# Side-chain replacements in a minibinder against a PepSY domain-containing protein

The target is a PepSY domain-containing protein from Vibrionaceae.

Target sequence: MLKKSVIYLAALLSIFSQNVLADNHQNGHELVQDIQTADTRIEIDEDQDEVYEAVKLGLIKPFSELYTTVAQDFNGRIIKVELEEDDDEWTYELKIVHNNNVLKVEYNAANLAITEIKGRDIRAALK

Starting binder sequence: SLFKKVTDATIAFMRSKGWPLTVSGVEENEDKLKAYIKAQAKKFSDDYRDEIVDVGLWILKKQNQ

Co-folded model of the target and the binder:
Amino acid sequence: MLKKSVIYLAALLSIFSQNVLADNHQNGHELVQDIQTADTRIEIDEDQDEVYEAVKLGLIKPFSELYTTVAQDFNGRIIKVELEEDDDEWTYELKIVHNNNVLKVEYNAANLAITEIKGRDIRAALK
Amino acid sequence: SLFKKVTDATIAFMRSKGWPLTVSGVEENEDKLKAYIKAQAKKFSDDYRDEIVDVGLWILKKQNQ
Repeated sequence: MLKKSVIYLAALLSIFSQNVLADNHQNGHELVQDIQTADTRIEIDEDQDEVYEAVKLGLIKPFSELYTTVAQDFNGRIIKVELEEDDDEWTYELKIVHNNNVLKVEYNAANLAITEIKGRDIRAALK
Repeated sequence: SLFKKVTDATIAFMRSKGWPLTVSGVEENEDKLKAYIKAQAKKFSDDYRDEIVDVGLWILKKQNQ
């Protein structure tokens, strides 16, 4: 009985889908943040175009790969993710909370290798 | 960065010995790798040095699965 309501819903979904598909804004900060990261502080100091090109070149793995890797490596919760470029290398710097300790963990952004771990009781946080 | 330096040096050490860069290669030579890492970390306190050894070996196994 509500065929008009179904048509309006389909038209709304079509309009919404077209707006998403017609989005021509490219920026590296959105490209690298390909998953939701609620309750996490995100800091990306480098420009949108610099990050965009680095992701395209494979110099930065996006958040989906980072979070998968971190979940395999650490217990605890990520509370901060920082993406930095230093000496032509891109680094993810994370803050992870486990058992009331905050760990600082650094990953190479291109290959997701751990390059630094600092904090108390590191062994307890390792998977 | 401390652990990048530790793992890079330890990989080079394994290559100089002809040991395979695999989890089994690390595990078969664990005592020698612990001694090597401990020597590289001699500037740190004994407790932190042991943590560097354990964490360094853990990273090495994770990255060569």

All structures described here, and every rise, fall or lack of change in binding, are computational estimates rather than measurements.

## Variant 1: W58F

After W58F, the predicted affinity for the target is lower. Trp58, in the binder's third helix, lies against target residues Asp73, Ile114 and Leu126 and hydrogen-bonds to the backbone of Lys127. Phenylalanine still reaches Asp73 and Leu126, but it loses Ile114 and has no ring NH to donate. The binder's Lys62 also trades a hydrogen bond to the target's Gln72 backbone for a salt bridge with Asp73. The site probably favors indole for both its breadth and its donor. The starting design remains the parent, the sequence on which the next replacement is made.

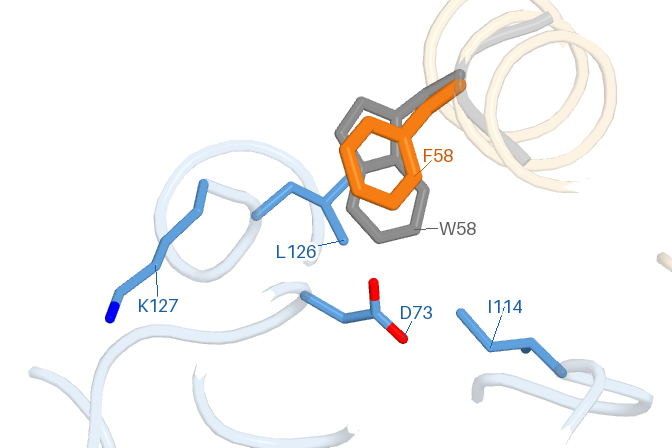
W58F beside target residues Asp73, Ile114, Leu126 and Lys127, with the old side chain in gray, the new one in orange and the target's residues in blue. Only one of the repeated predictions is pictured each time, with dashes for its possible hydrogen bonds; a bond that most other predictions lack is treated as absent in the text.

## Variant 2: L2R

The computed verdict on L2R is essentially unchanged binding. Leu2, at the start of the binder's first helix, uses its backbone to hydrogen-bond to the target's Glu116. Arginine instead lies along Glu116, forms a salt bridge with it and hydrogen-bonds to the backbone of Ile117. These additions may only just repay the cost of desolvating and ordering a flexible, charged side chain. Leucine stays.

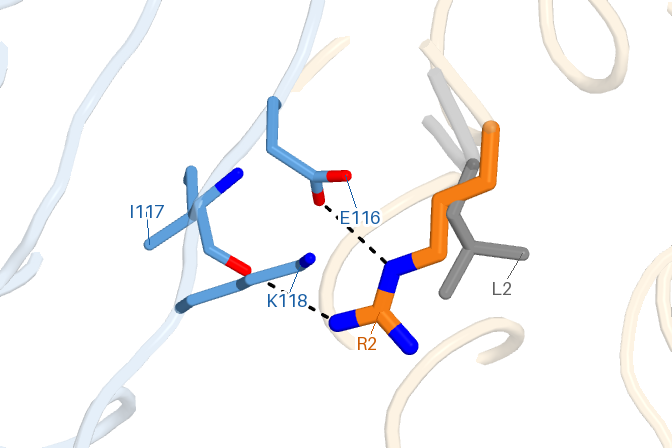
L2R with target residues Glu116, Ile117 and Lys118.

## Variant 3: V55P

V55P is predicted to bind far more loosely than the parent. Val55, in the third helix, only grazes the target's Ile117, Ile122 and Leu126, yet with proline there the binder finds no reliable placement. Proline lacks an amide hydrogen and tends to kink a helix, so it probably distorts the segment that presents Asp54, Trp58 and Lys62 to the target. Valine is retained.

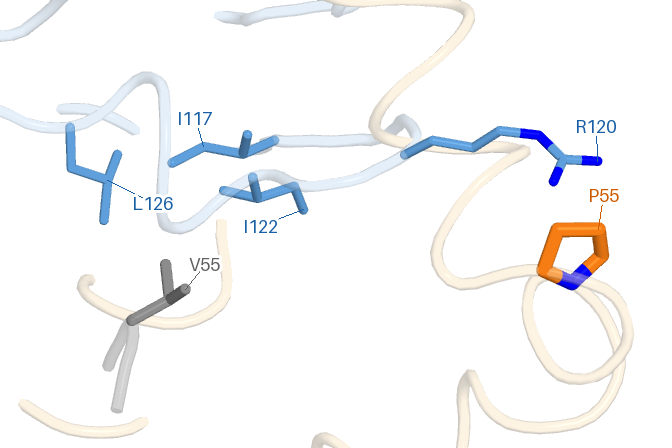
V55P laid onto the parent's pose, with target residues Ile117, Arg120, Ile122 and Leu126.

## Variant 4: L2F

Should the binder carry L2F, its affinity is expected to rise. Phe2 makes the same backbone hydrogen bond to the target's Glu116 as leucine, and the differences appear elsewhere. The binder's Glu51 gains a hydrogen bond to the backbone of Arg123, while its Lys62 leaves the Gln72 backbone to rest against Asp73 in a salt bridge. The ring may therefore act indirectly, by adjusting how the binder sits. L2F enters the parent.

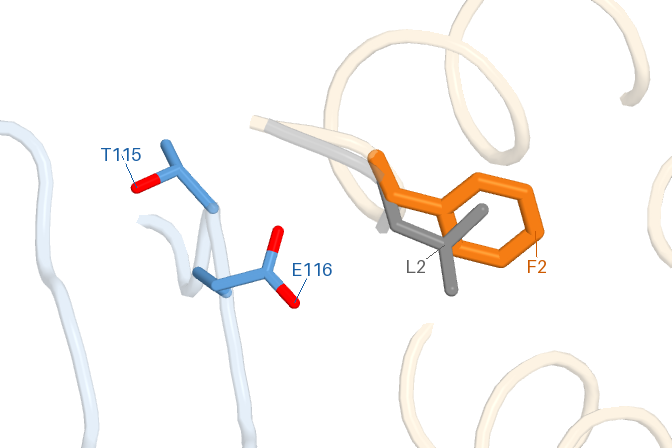
L2F with target residues Thr115 and Glu116.

## Variant 5: K34R

Against the target, the K34R variant is predicted to perform better than the parent. Position 34 lies in the binder's second helix, and neither lysine nor arginine makes a lasting contact with the target. The replacement keeps the positive charge and spreads it over a guanidinium group, but the contacts do not explain the gain. The parent now carries L2F/K34R.

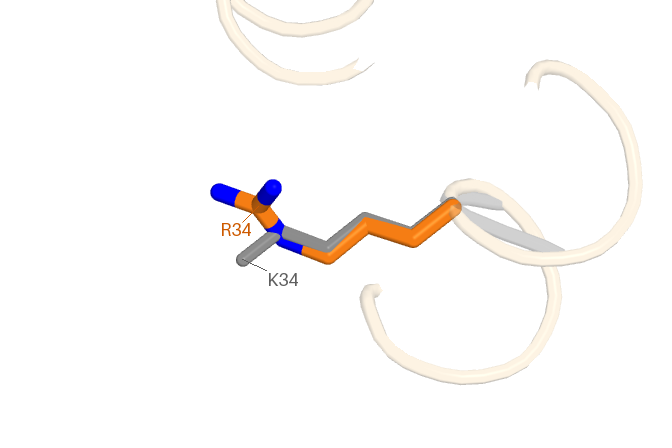
K34R, with no target residue near enough to be drawn.

## Variant 6: K17Q

After K17Q, the modelled affinity is about the same. This replacement removes a positive charge from the first helix, at a position where neither side chain steadily engages the target. A neutral result is consistent with exchanging polar residues away from the interface. The parent keeps Lys17.

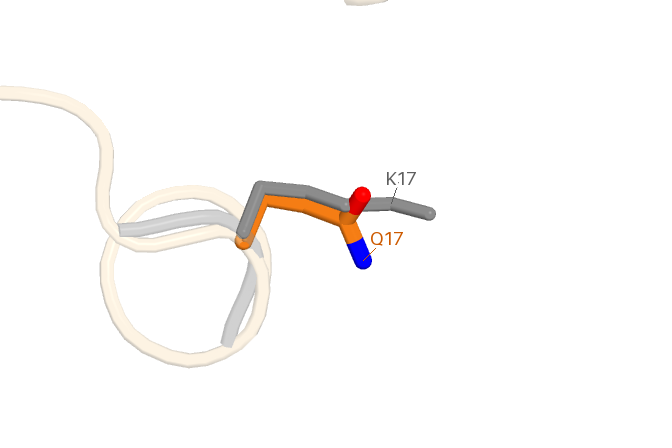
K17Q, with no target residue within drawing range.

## Variant 7: S24E

The verdict on S24E is little or no change in predicted binding. Ser24, in the second helix, has no persistent partner on the target, and the longer, negatively charged glutamate finds none either. The position seems to tolerate the extra size and charge without profiting from them. Ser24 stays.

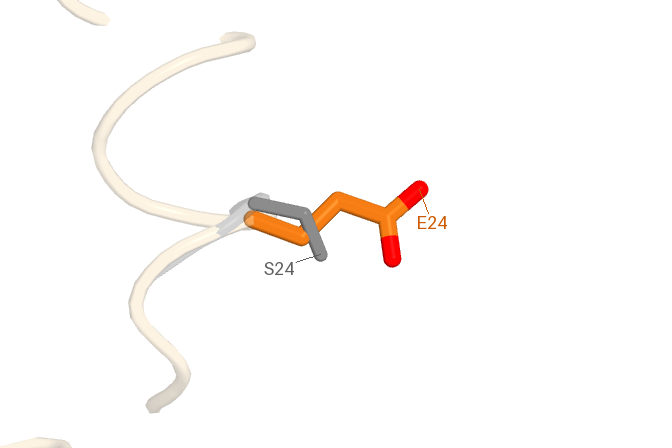
S24E, with no target residue close enough to show.

## Variant 8: F3V

F3V is flagged as probably much looser than the parent in the modelled complex. Phe3, in the first helix, forms a main-chain hydrogen bond with the target's Thr115 and rests on Glu116 and Ile117, all residues of a strand. Valine touches Thr115 and Glu116 but loses both Ile117 and that bond. The binder's Ser1 gains a hydrogen bond to the Thr115 backbone, while its Ile59 parts from Ile114. A short, branched side chain apparently cannot fill the space the ring occupies. Phe3 is kept.

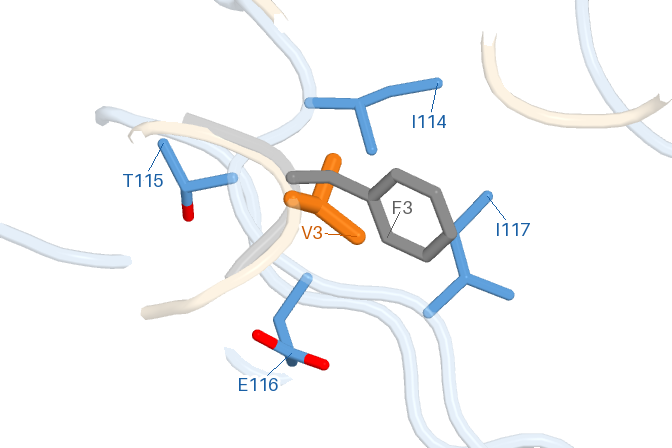
F3V with target residues Ile114, Thr115, Glu116 and Ile117.

## Variant 9: F2Y

Should the binder carry F2Y, its predicted affinity falls sharply. Tyrosine adds only a hydroxyl and preserves the backbone hydrogen bond to the target's Glu116. However, the binder's Phe3 loses its main-chain bond with Thr115, and Glu51 loses its bond to the Arg123 backbone. Lys62 regains the Gln72 backbone and Glu51 moves away from the like-charged Asp121, evidently without making up the loss. The hydroxyl seems to unsettle the binding arrangement, though how is unclear. Phe2 remains.

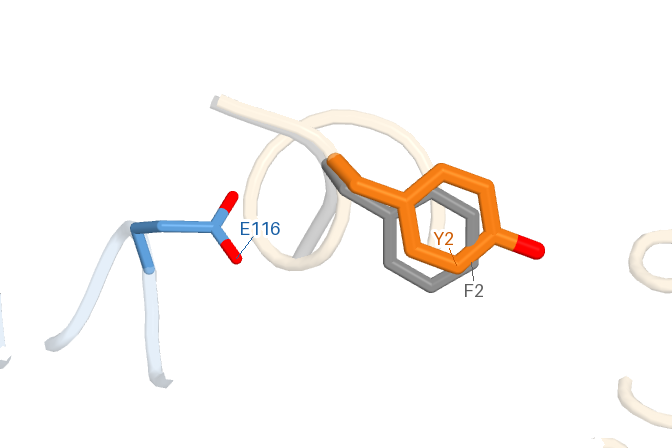
F2Y with target residue Glu116.

## Variant 10: F3R

Against the target, the F3R variant is computed to perform far worse than the parent. Where Phe3 bonds to the target's Thr115 and covers Glu116 and Ile117, arginine leaves the binder without a dependable bound position. The nearby glutamate might appear to invite a positive charge, but the site probably needs a nonpolar ring against Ile117. The parent is unchanged.

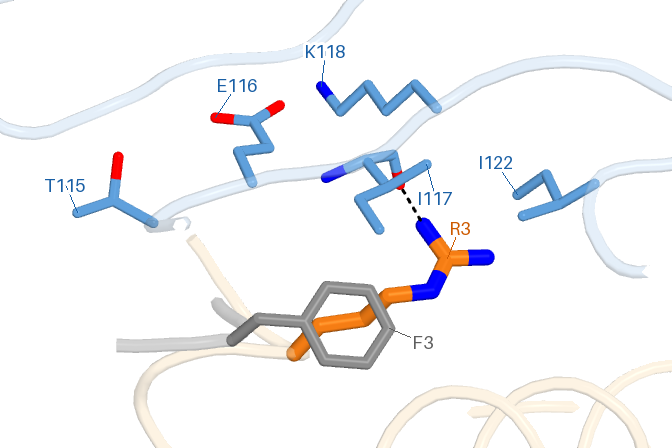
F3R with target residues Thr115, Glu116, Ile117, Lys118 and Ile122.

## Variant 11: S1M

After S1M, the expected affinity is lower. In this parent, the N-terminal Ser1 only brushes the target's Thr115 and Glu116. Methionine settles against Thr115, and its backbone hydrogen-bonds to Glu116. In the binder's third helix, however, Val55 loses Leu126, and Lys62 gives up its packing on Asp73 and Ile114 while bonding to the Gln72 backbone. A closer fit at the terminus appears to come at the expense of that helix. Serine is retained.

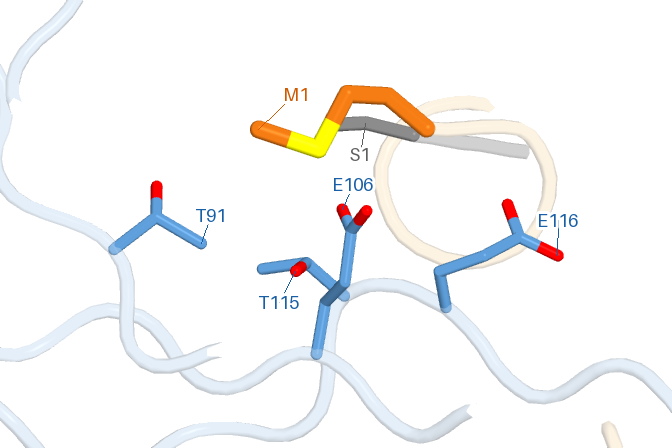
S1M with target residues Thr91, Glu106, Thr115 and Glu116.

## Variant 12: F2H

The computed verdict on F2H is greatly reduced binding. Histidine keeps the backbone hydrogen bond to the target's Glu116, and the binder's Ser1 gains one to the Thr115 backbone, but Lys62 no longer lies against Asp73 and Ile114. Since tyrosine also fares poorly, aromaticity alone seems insufficient, and a wholly nonpolar ring may be what counts. Polarity is not the whole story, because arginine matches leucine here. Phe2 stays.

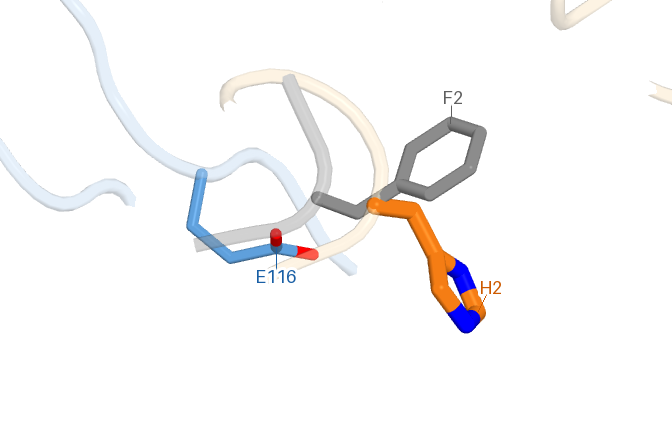
F2H with target residue Glu116.

## Variant 13: K62V

K62V is predicted to be a much looser binder than the parent. Lys62, near the end of the third helix, lays its chain against the target's Asp73 and Ile114 and forms a salt bridge with Asp73. With valine, no convincing complex emerges. Valine lacks both the reach and the charge, and it is a poorer helix former, so several effects may contribute. Lysine is kept.

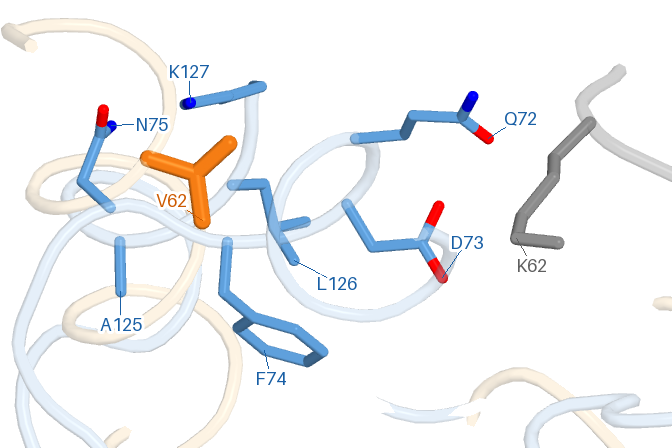
K62V laid onto the parent's pose, with target residues Gln72, Asp73, Phe74, Asn75, Ala125, Leu126 and Lys127.

## Variant 14: I52Y

Should the binder carry I52Y, its modelled affinity rises. Ile52, in the third helix, has no steady contact with the target, and tyrosine only just reaches the target's Ile122. Nearby, the binder's Arg49 gains a hydrogen bond to the Gly119 backbone and Val55 comes to rest on Arg123, although Lys62 loses Ile114. The larger side chain may help by seating this end of the helix more closely, rather than through its own light contact. The parent becomes L2F/K34R/I52Y.

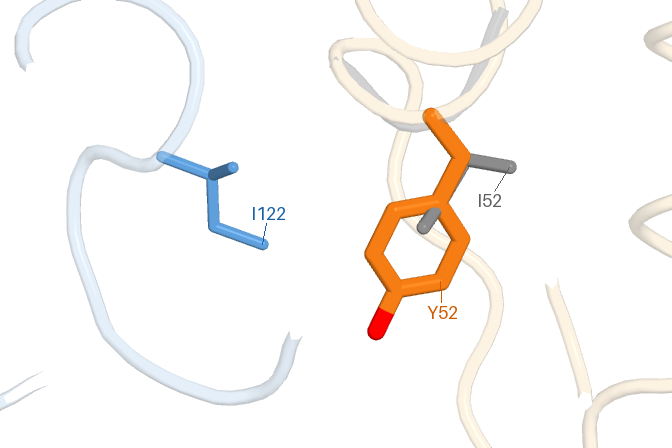
I52Y with target residue Ile122.

## Variant 15: F3L

Against the target, the F3L variant is expected to perform far worse than the parent. Leucine still touches the target's Glu116 and Ile117, but the main-chain bonds from binder residues 3 and 4 to Thr115 both disappear, as does the contact of Val55 with Arg123. Hydrophobic contact with Ile117 therefore seems not to be enough. The size and flat shape of phenylalanine probably help position the neighboring backbone. Phe3 remains.

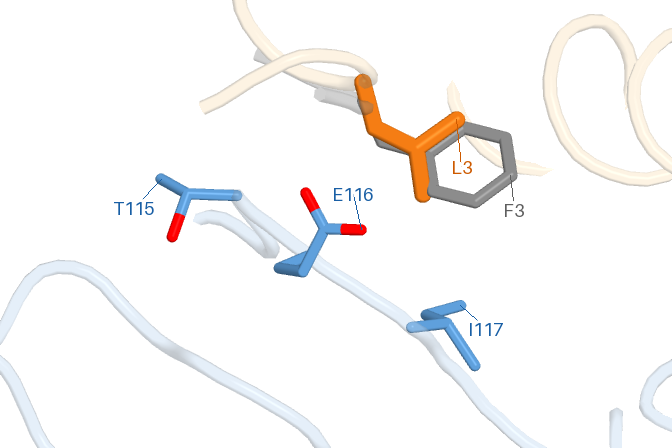
F3L with target residues Thr115, Glu116 and Ile117.

## Variant 16: K4P

After K4P, the predicted affinity is far lower. Lys4, in the first helix, lies against the target's Thr115 and shares a main-chain hydrogen bond with it. The proline variant has no well-defined binding mode. Proline's ring removes the amide hydrogen and restricts the backbone, which probably prevents this pairing with the target strand. The parent keeps Lys4.

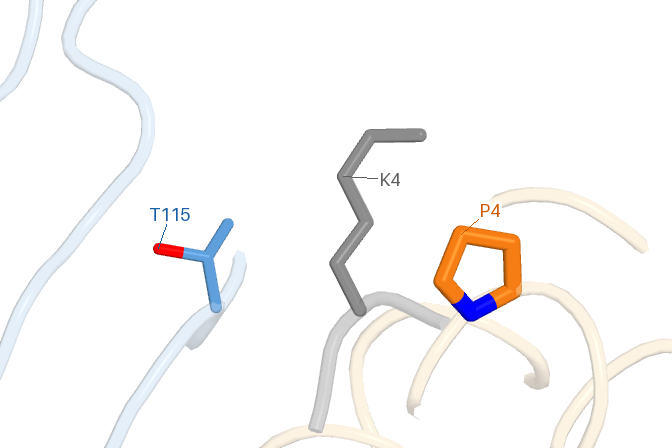
K4P laid onto the parent's pose, with target residue Thr115.

## Variant 17: F3V

The verdict on F3V, now made in the parent containing Tyr52, is reduced predicted binding. Valine this time preserves the main-chain bond with the target's Thr115 and touches Ile114, Thr115 and Glu116, but it again misses Ile117, which phenylalanine reaches. The preserved bond may be why the penalty is milder than in the earlier background. Phe3 is retained.

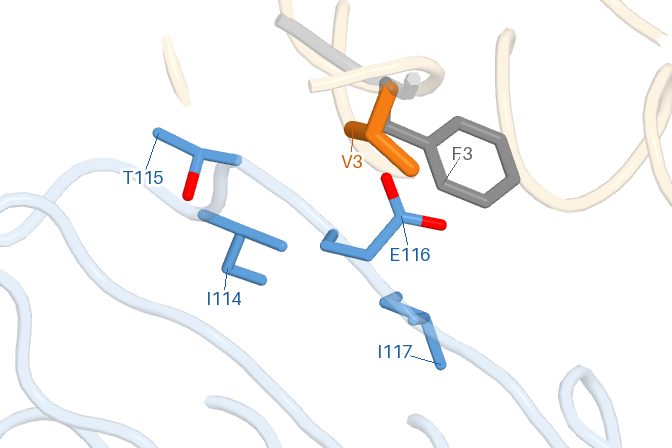
F3V in the Tyr52 parent, with target residues Ile114, Thr115, Glu116 and Ile117.

## The resulting design

The best design overall is L2F/K34R/I52Y. It is predicted to bind far better than the starting sequence, with a well-defined modelled interface.

Final binder sequence: SFFKKVTDATIAFMRSKGWPLTVSGVEENEDKLRAYIKAQAKKFSDDYRDEYVDVGLWILKKQNQ

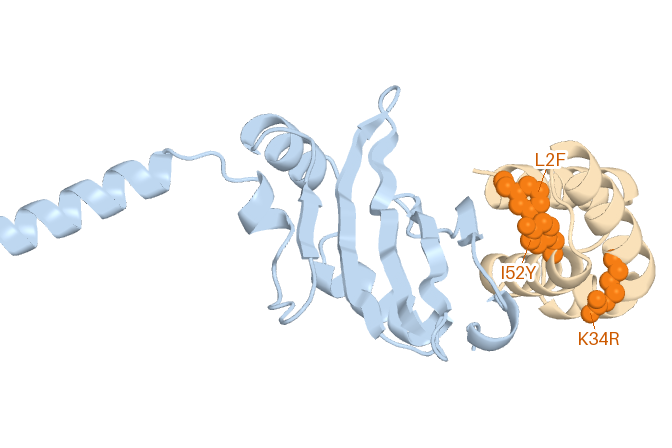
The whole final complex, with the target in pale blue, the binder in pale orange and the side chains that differ from the start as orange spheres.

## What the target asks of a binder

The predictions favor a binder that engages the target with two segments. At the start of the first helix, the backbone of residues 2 to 4 hydrogen-bonds to the target's Thr115 and Glu116. Position 3 favors phenylalanine against Glu116 and Ile117 over valine, leucine or arginine. Position 2 also does best with phenylalanine, while position 1 prefers small serine to methionine.

In the third helix, the predictions favor a broad tryptophan at 58, against the target's Asp73, Ile114, Leu126 and Lys127, and a long, positive side chain at 62 to pair with Asp73. The binder's Glu51, Asp54 and Val55 meet the surface around Ile122 and Arg123, Ile59 covers Ile114, and Arg49 in the preceding loop reaches the Gly119 backbone. Tyrosine at 52 and arginine at 34 are favored despite little or no direct contact, whereas the polar replacements tried at 17 and 24 make no clear difference.

The predictions argue against proline at 4 or 55, polar rings at 2, and smaller side chains at 3, 58 or 62. They also caution against judging a replacement by its own new contacts, since a local gain can be offset elsewhere in the interface.